# Designing a minibinder against a bacterial SRPBCC domain-containing protein

This site on a bacterial SRPBCC domain-containing protein mixes aromatic and aliphatic side chains with polar and acidic loops. A binder has to cover the oily surface without stranding nearby charges and hydrogen-bonding groups away from water. All structures and binding changes described here come from computation, and none has been checked by experiment.

Target sequence: MLAKISIATLVKKNLLDTWSAYTNPKDIIIWNAASIDWHTTEVTIDFQVGGKFNFRMEAKDGSFGFDFCGTYTQIIPQQLIAYTIDDSRNVIVHFETAEENNTQITIDFEAENQNPLEQQQQGWQAILDNFKKHVENKA

Starting binder: SETAAERERRRALQRAAQRPAARMHFGLFEPKSEEQERLLAELRRLGRREKTADLAELAELVLEGDRVHGEFMEGFPGAPPFEPLSLEEVIRQ

Modelled complex:
């Protein structure tokens, strides 16, 4: 049984805008990085149950790169996205309307066993925090 | 410039090393010692060389990067035993 990690953020934007930014390739390519030293260079997404996604993530200095790939297993518009990463780990993303028409996002994911849990949590949280910043700064 | 076939082959060779890269915390590295800092710097140097290497050189760079990454990961508590890539695994990409 894989350990499970939960991360969360509160986005100061309504549910529709938050959902749209999370699922649109033009937004994903901007926010999907854990730090300013990284960027996503390619996004392909077939946003339907059974559809696949591939995010090519690279260090800006060229020192590292990898493909983050998976398959969607459940989609409930503006509420839930579930997917399985190609290494078989499951992820569930929850969206809920919060006070002041804000959006609460919670992500529950299965940890891999090759890295410390704290480092995994920090990496996933940093991307989610970058997403929050992106959405809140959109016009 | 690189053809589409050459780009796909380059990506395939780089994917052979992604087993160690699955240990990358979405690009957040927290070295815990001076030795890990040195190994991380070497990984960055190798990765930059991989970006510009021709295909004849790339397989050896991937193997070297895999080995250095394994040493880097051995410094973390609870890391599983490192199983290095073989040349055969790399050229089968």

The starting binder, which is the first running best, meets the target mainly through helices 1 and 2. Every edit refers to a binder residue.

Step 1. The edits p.Gln14Tyr, p.Gln18Trp and p.Arg48Thr are expected to reduce affinity. In helix 1, binder Gln18 lies against target Phe66 and hydrogen-bonds to the backbone of target Asp67, while Gln14 grazes target Arg56. Binder Arg48, in helix 2, rests on target Ser63. The variant cannot be placed reliably, so a poor fit of the bulky rings is only a possible explanation.

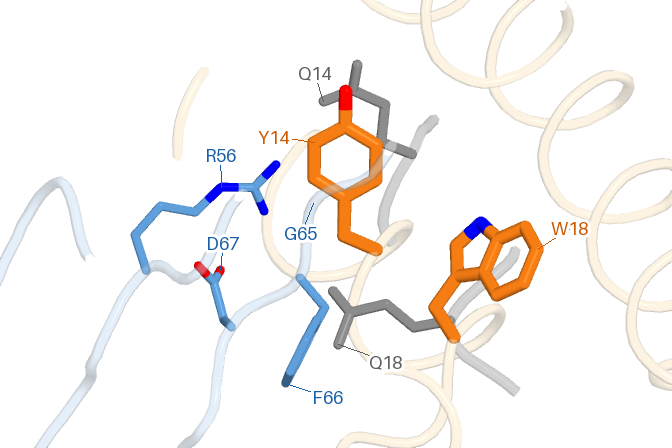
Edits p.Gln18Trp and p.Gln14Tyr, with old side chains in gray, new ones in orange, and target Arg56, Phe66 and Asp67 in blue. Throughout, dashed lines are the polar contacts of just the one model drawn; only those that persist from model to model count as bonds in the text.

Step 2. With p.Arg11Trp, p.Ala22Asn, p.Gly47Glu and p.Pro80Thr, predicted affinity is lower. Binder Arg11 forms a salt bridge with target Glu58, although it also sits near the like charge of target Arg56. Tryptophan would remove both attraction and repulsion. Binder Pro80 touches target Gln114 from a loop, and the other two positions make only glancing contact. No dependable complex emerges to distinguish the effects.

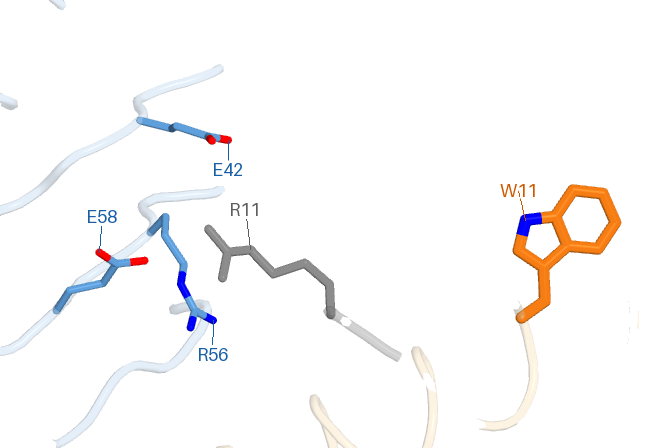
Edit p.Arg11Trp overlaid on the earlier pose, with target Glu42, Arg56 and Glu58.

Step 3. The variant carrying p.Phe26Tyr, p.Leu28Arg and p.Phe29Leu ranks lower. Binder Phe26, near the end of helix 1, nestles among target Met57, Gly123, Trp124 and Ile127. In the following loop, binder Leu28 meets target Ala34 and Gly123, while binder Phe29 has no lasting partner. A hydroxyl and a charge may suit these nonpolar surroundings poorly, though the new arrangement is uncertain.

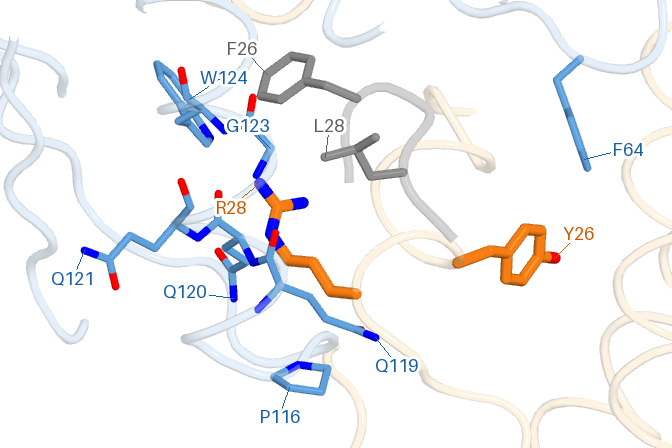
Edits p.Phe26Tyr and p.Leu28Arg overlaid on the earlier pose, with target Phe64, Gln119, Gly123 and Trp124.

Step 4. Combining p.Arg15Gln, p.Leu28Gln, p.Leu43Phe and p.Arg48Pro lowers predicted affinity. Neutral glutamine cannot keep the salt bridge from binder Arg15 to target Asp67. Binder Leu43, which leans on target Phe64, becomes bulkier, and proline may distort helix 2 because it lacks a backbone amide hydrogen. Without a trustworthy model of the variant, no single edit can be blamed.

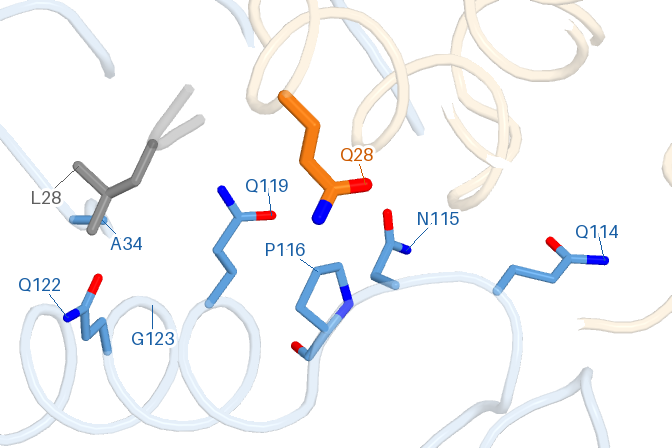
Edit p.Leu28Gln overlaid on the earlier pose, with target Ala34, Gln119 and Gly123.

Step 5. Together, p.Phe26Leu, p.Glu30Ser and p.Leu43Tyr are expected to reduce affinity. Leucine keeps binder position 26 hydrophobic but offers less surface to target Trp124 and its neighbours, so size and shape may matter there. Tyrosine enlarges a side chain facing target Phe64, and binder Glu30 has no stable contact to lose. Where the variant sits is unresolved.

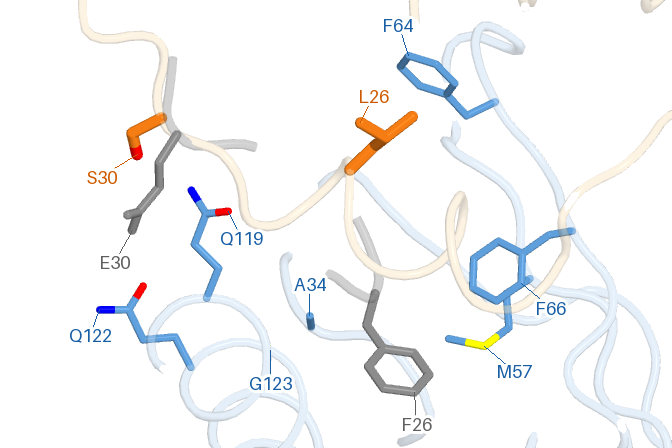
Edits p.Phe26Leu and p.Glu30Ser overlaid on the earlier pose, with target Met57, Phe66 and Gly123.

Step 6. After p.Gly47Gln, p.Arg48Leu and p.Gly78His, the design ranks lower. Binder Gly47 skims target Gly62 and Ser63, beside the contact made by binder Arg48, while binder Gly78 has no regular partner. Glutamine could crowd this polar target loop, and leucine offers it no side-chain hydrogen bond, but the modelled complex is too uncertain to confirm either idea.

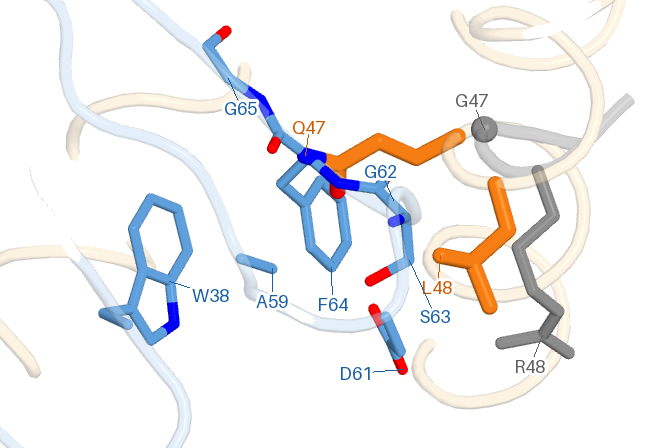
Edits p.Gly47Gln and p.Arg48Leu overlaid on the earlier pose, with target Asp61, Gly62 and Ser63.

Step 7. For p.Arg11Tyr, p.Gln18Leu, p.Phe26Glu and p.Arg44Tyr, predicted affinity is lower. All the replaced residues touch the target, including binder Arg44 on target Ser63 and Phe64. Burying glutamate where binder Phe26 sat would mean stripping water from a charge, which is usually costly. That remains an inference, since the edits come together and yield no reliable placement.

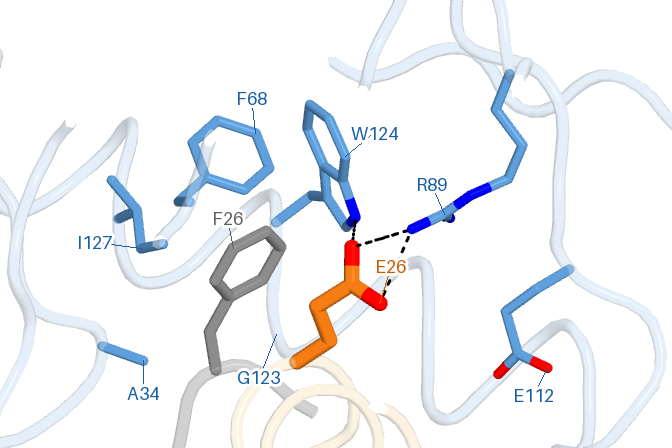
Edit p.Phe26Glu, with target Phe68, Gly123, Trp124 and Ile127.

Step 8. The set p.Gln18Ser, p.Arg44Lys and p.Arg48Leu ranks lower. Serine may be too short to reach target Phe66 as binder Gln18 does. Beside target Ser63, lysine keeps the charge of binder Arg44 but lacks its broad guanidinium group, and leucine removes the charge of binder Arg48. The new contacts cannot be assigned with confidence.

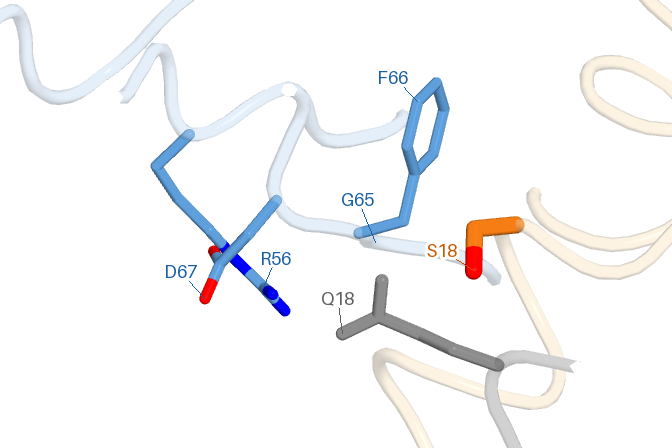
Edit p.Gln18Ser overlaid on the earlier pose, with target Gly65, Phe66 and Asp67.

Step 9. Introducing p.Arg23Ser, p.His25Asp and p.Gly27Ser is expected to reduce affinity. Binder His25 lies against target Asn115 and Gln119, binder Gly27 brushes target Trp38, and binder Arg23 has no persistent contact. Exchanging the histidine ring for a short acid may cost packing, and serine may restrict the backbone where glycine ends helix 1. The variant has no well-defined bound position.

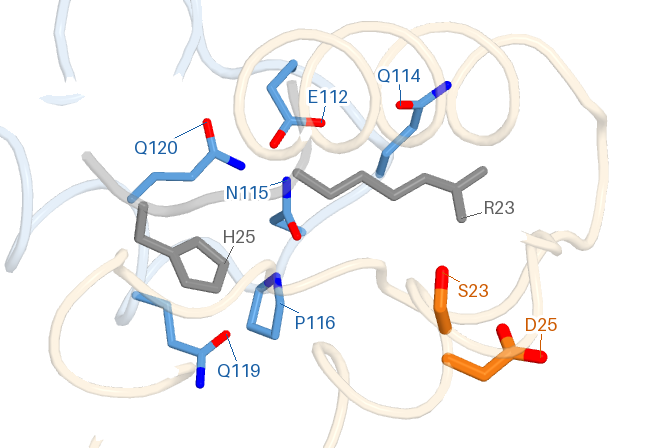
Edits p.His25Asp and p.Arg23Ser overlaid on the earlier pose, with target Gln114, Asn115 and Gln119.

Step 10. With p.Phe29Met, p.Leu40Glu and p.Arg44Ser, predicted affinity is lower, and the starting binder remains the running best. Binder Leu40 and Arg44 both cover target Phe64, whereas binder Phe29 makes no consistent contact. An acid and a small polar residue would plausibly shelter that target ring less well, although no firm structure supports this reading.

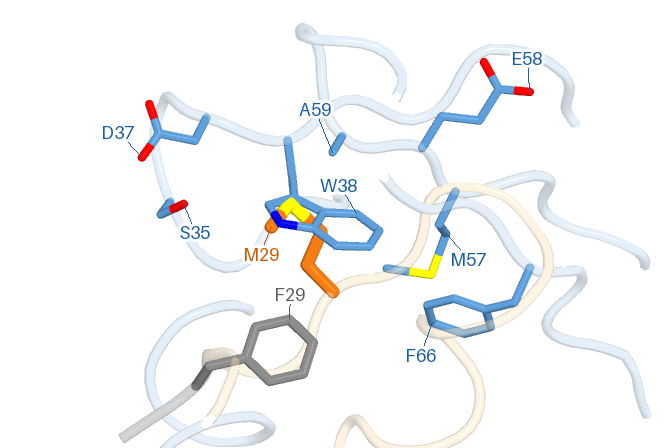
Edit p.Phe29Met overlaid on the earlier pose, with target Trp38, Met57 and Phe66.

Step 11. The edits p.Met24Ile, p.Thr52Gly, p.His69Phe and p.Phe76Tyr are expected to enhance affinity, and all enter the running best. Binder Ile24 keeps methionine's contact with target Phe64 but loses target Trp38. Binder positions 52 and 69 have no stable contacts before or after, and position 76 still only grazes target Gln119. The binder shifts, however, bringing its Ala21 onto target Phe64 and Phe66 and its Ala22 onto target Phe66. Binder Arg11 leaves the like charge of target Arg56, and binder Arg15 loses its salt bridge. Better coverage of the rings may explain the gain, but no edit is isolated as the cause.

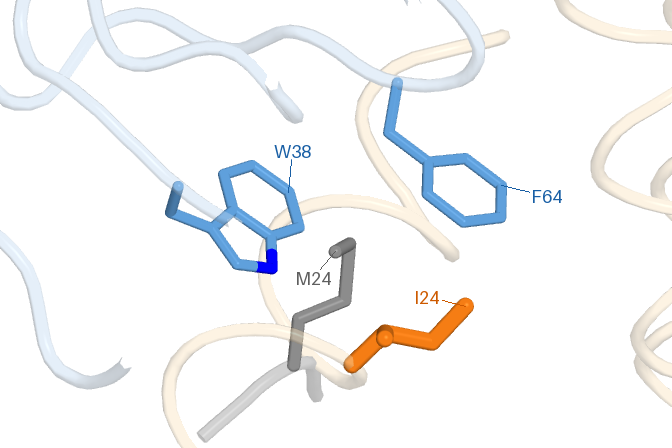
Edit p.Met24Ile, with target Trp38 and Phe64.

Step 12. Adding p.Phe26Met, p.Leu43Ile, p.Tyr76Arg and p.Pro80Gly makes predicted affinity much lower. In the running best, binder Phe26 sits among target Phe66, Phe68 and Ile127, and binder Pro80 rests on target Gln114, Asn115 and Pro116. Methionine and glycine trade rigid rings for flexibility, which may weaken both patches. The other edits, near target Phe64 and Gln119, could also contribute, and the variant's placement is uncertain.

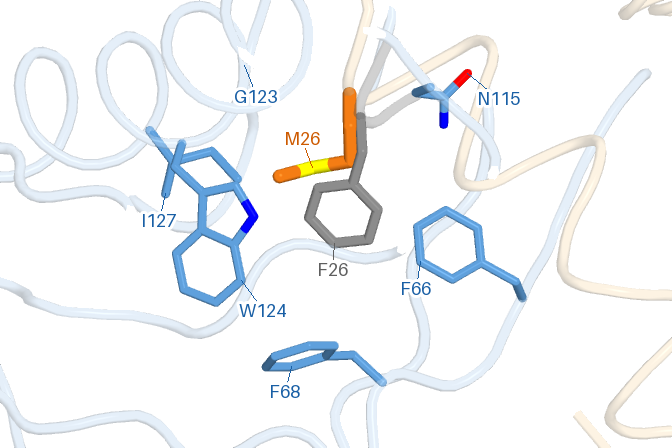
Edit p.Phe26Met, with target Phe66, Phe68, Trp124 and Ile127.

Step 13. The variant with p.Pro20Leu, p.Ile24Met and p.Gly65Ser ranks much higher and becomes the running best. Binder Leu20 reaches target Phe64, where proline had no lasting contact, and the restored Met24 stays on that ring. Binder Ser65, in helix 3, remains without a partner. Elsewhere, binder Leu28 gains a backbone hydrogen bond to target Gln119, binder Arg44 a salt bridge with target Asp37, and binder Met73 a contact with target Pro116, while binder Leu43 slips off target Phe64. Added hydrophobic packing and steadier helices, after removal of proline and glycine, are plausible causes that cannot be separated here.

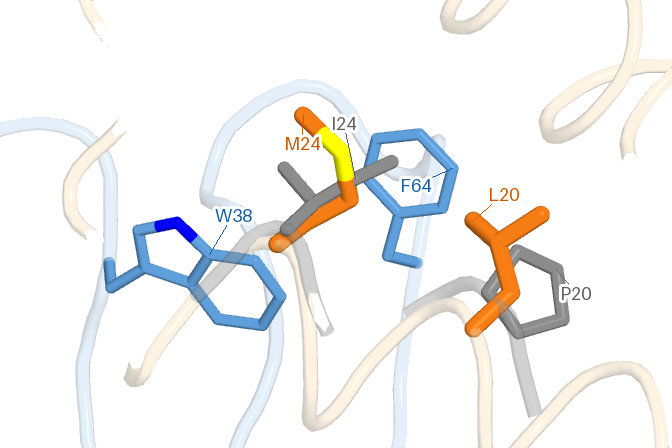
Edits p.Ile24Met and p.Pro20Leu, with target Trp38 and Phe64.

Step 14. Together, p.His25Met, p.Gly27Tyr, p.Leu43Thr and p.Arg44Leu are expected to reduce affinity sharply. Binder His25 now fits among target Ala33, Ala34, Trp38, Met57, Phe66 and Ile127, and hydrogen-bonds to the backbone of target Ala34. Methionine cannot match histidine's combination of flat shape and polarity, and leucine cannot keep the salt bridge to target Asp37. Tyrosine may also crowd the spot where the backbone of binder Gly27 bonds to target Gln119. No reliable complex shows which change matters most.

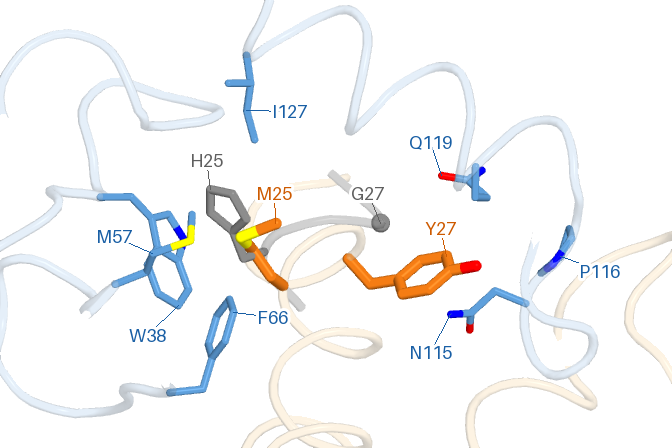
Edits p.His25Met and p.Gly27Tyr, with target Trp38, Met57, Phe66 and Gln119.

Step 15. With p.His25Arg, p.Phe26Tyr and p.Phe69Arg, predicted affinity is far lower. Of histidine's partners, binder Arg25 keeps only target Phe66, and it approaches the like charge of target Arg89. Binder Tyr26 retains target Trp124 but exchanges target Phe66, Phe68 and Ile127 for Gln120 and Gly123. Binder Arg69 gains a hydrogen bond to the backbone of target Gln114, apparently too little to offset the lost hydrophobic packing.

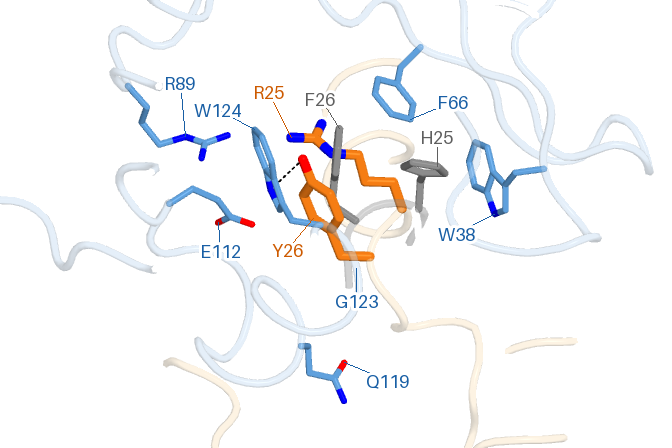
Edits p.Phe26Tyr and p.His25Arg, with target Phe66, Arg89, Gly123 and Trp124.

Step 16. The edits p.Glu8Arg, p.Arg9Ala and p.Leu28Gly leave predicted affinity essentially unchanged and are not carried forward. Binder positions 8 and 9 have no regular partners in either design. Binder Leu28 touches target Ala34, Gln122 and Gly123 and bonds through its backbone to target Gln119, whereas glycine only skims that surface. Binder Phe29 also loses target Pro116. The contacts do not explain why these losses cost so little.

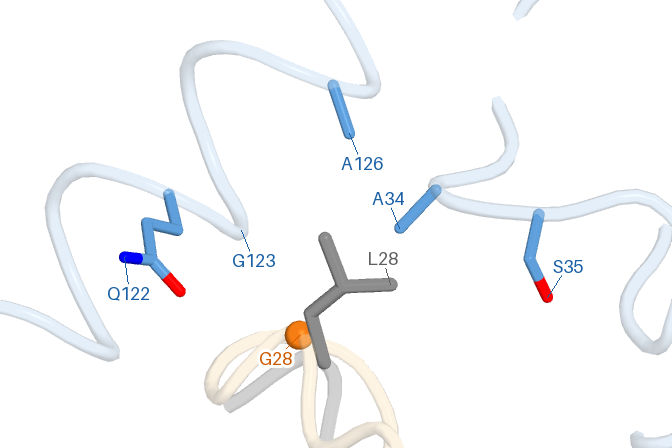
Edit p.Leu28Gly, with target Ala34, Gln122 and Gly123.

The overall best is the design from step 13, whose predicted affinity is much higher than that of the start and whose interface is modelled with confidence. It carries p.Pro20Leu, p.Thr52Gly, p.Gly65Ser, p.His69Phe and p.Phe76Tyr, with binder position 24 back at methionine.

Final binder: SETAAERERRRALQRAAQRLAARMHFGLFEPKSEEQERLLAELRRLGRREKGADLAELAELVLESDRVFGEFMEGYPGAPPFEPLSLEEVIRQ

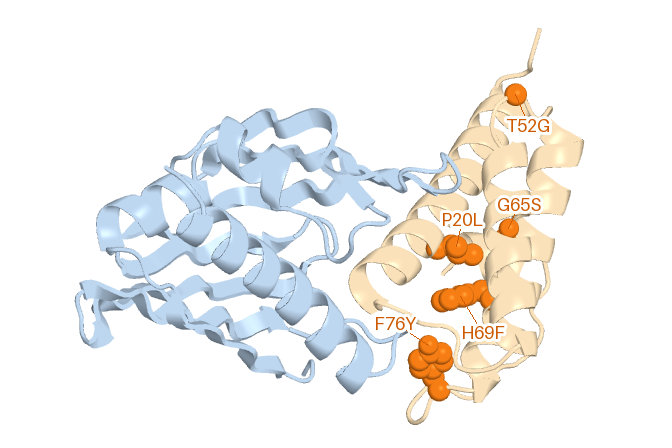
The final complex, with the target in pale blue, the binder in pale orange, and side chains that differ from the start as orange spheres.

The predictions favor a binder that sets the end of helix 1 into the target's aromatic surface. At binder position 25 they favor histidine, a compact ring that can pack while hydrogen-bonding to the backbone of target Ala34. At position 26 they favor phenylalanine, an unsubstituted ring against target Phe66, Phe68, Trp124 and Ile127. Hydrophobic binder Leu20 and Met24 cover target Phe64, and the small Ala21 and Ala22 appear to let the helix lie close to target Phe66.

Around this core, the favored design pairs binder Arg44 and Arg48 with target Asp37 and Asp61, respectively. Binder Arg23 hydrogen-bonds to target Asn115, and the backbone of binder Gly27 and Leu28 bonds to target Gln119, though the leucine side chain seems dispensable. Because the edits come in groups, advice on any single position is provisional. With that caution, the predictions favor avoiding proline at binder position 20, charged or flexible replacements for His25, any of the tested substitutes for Phe26, and loss of the arginines that face the target's acidic loops.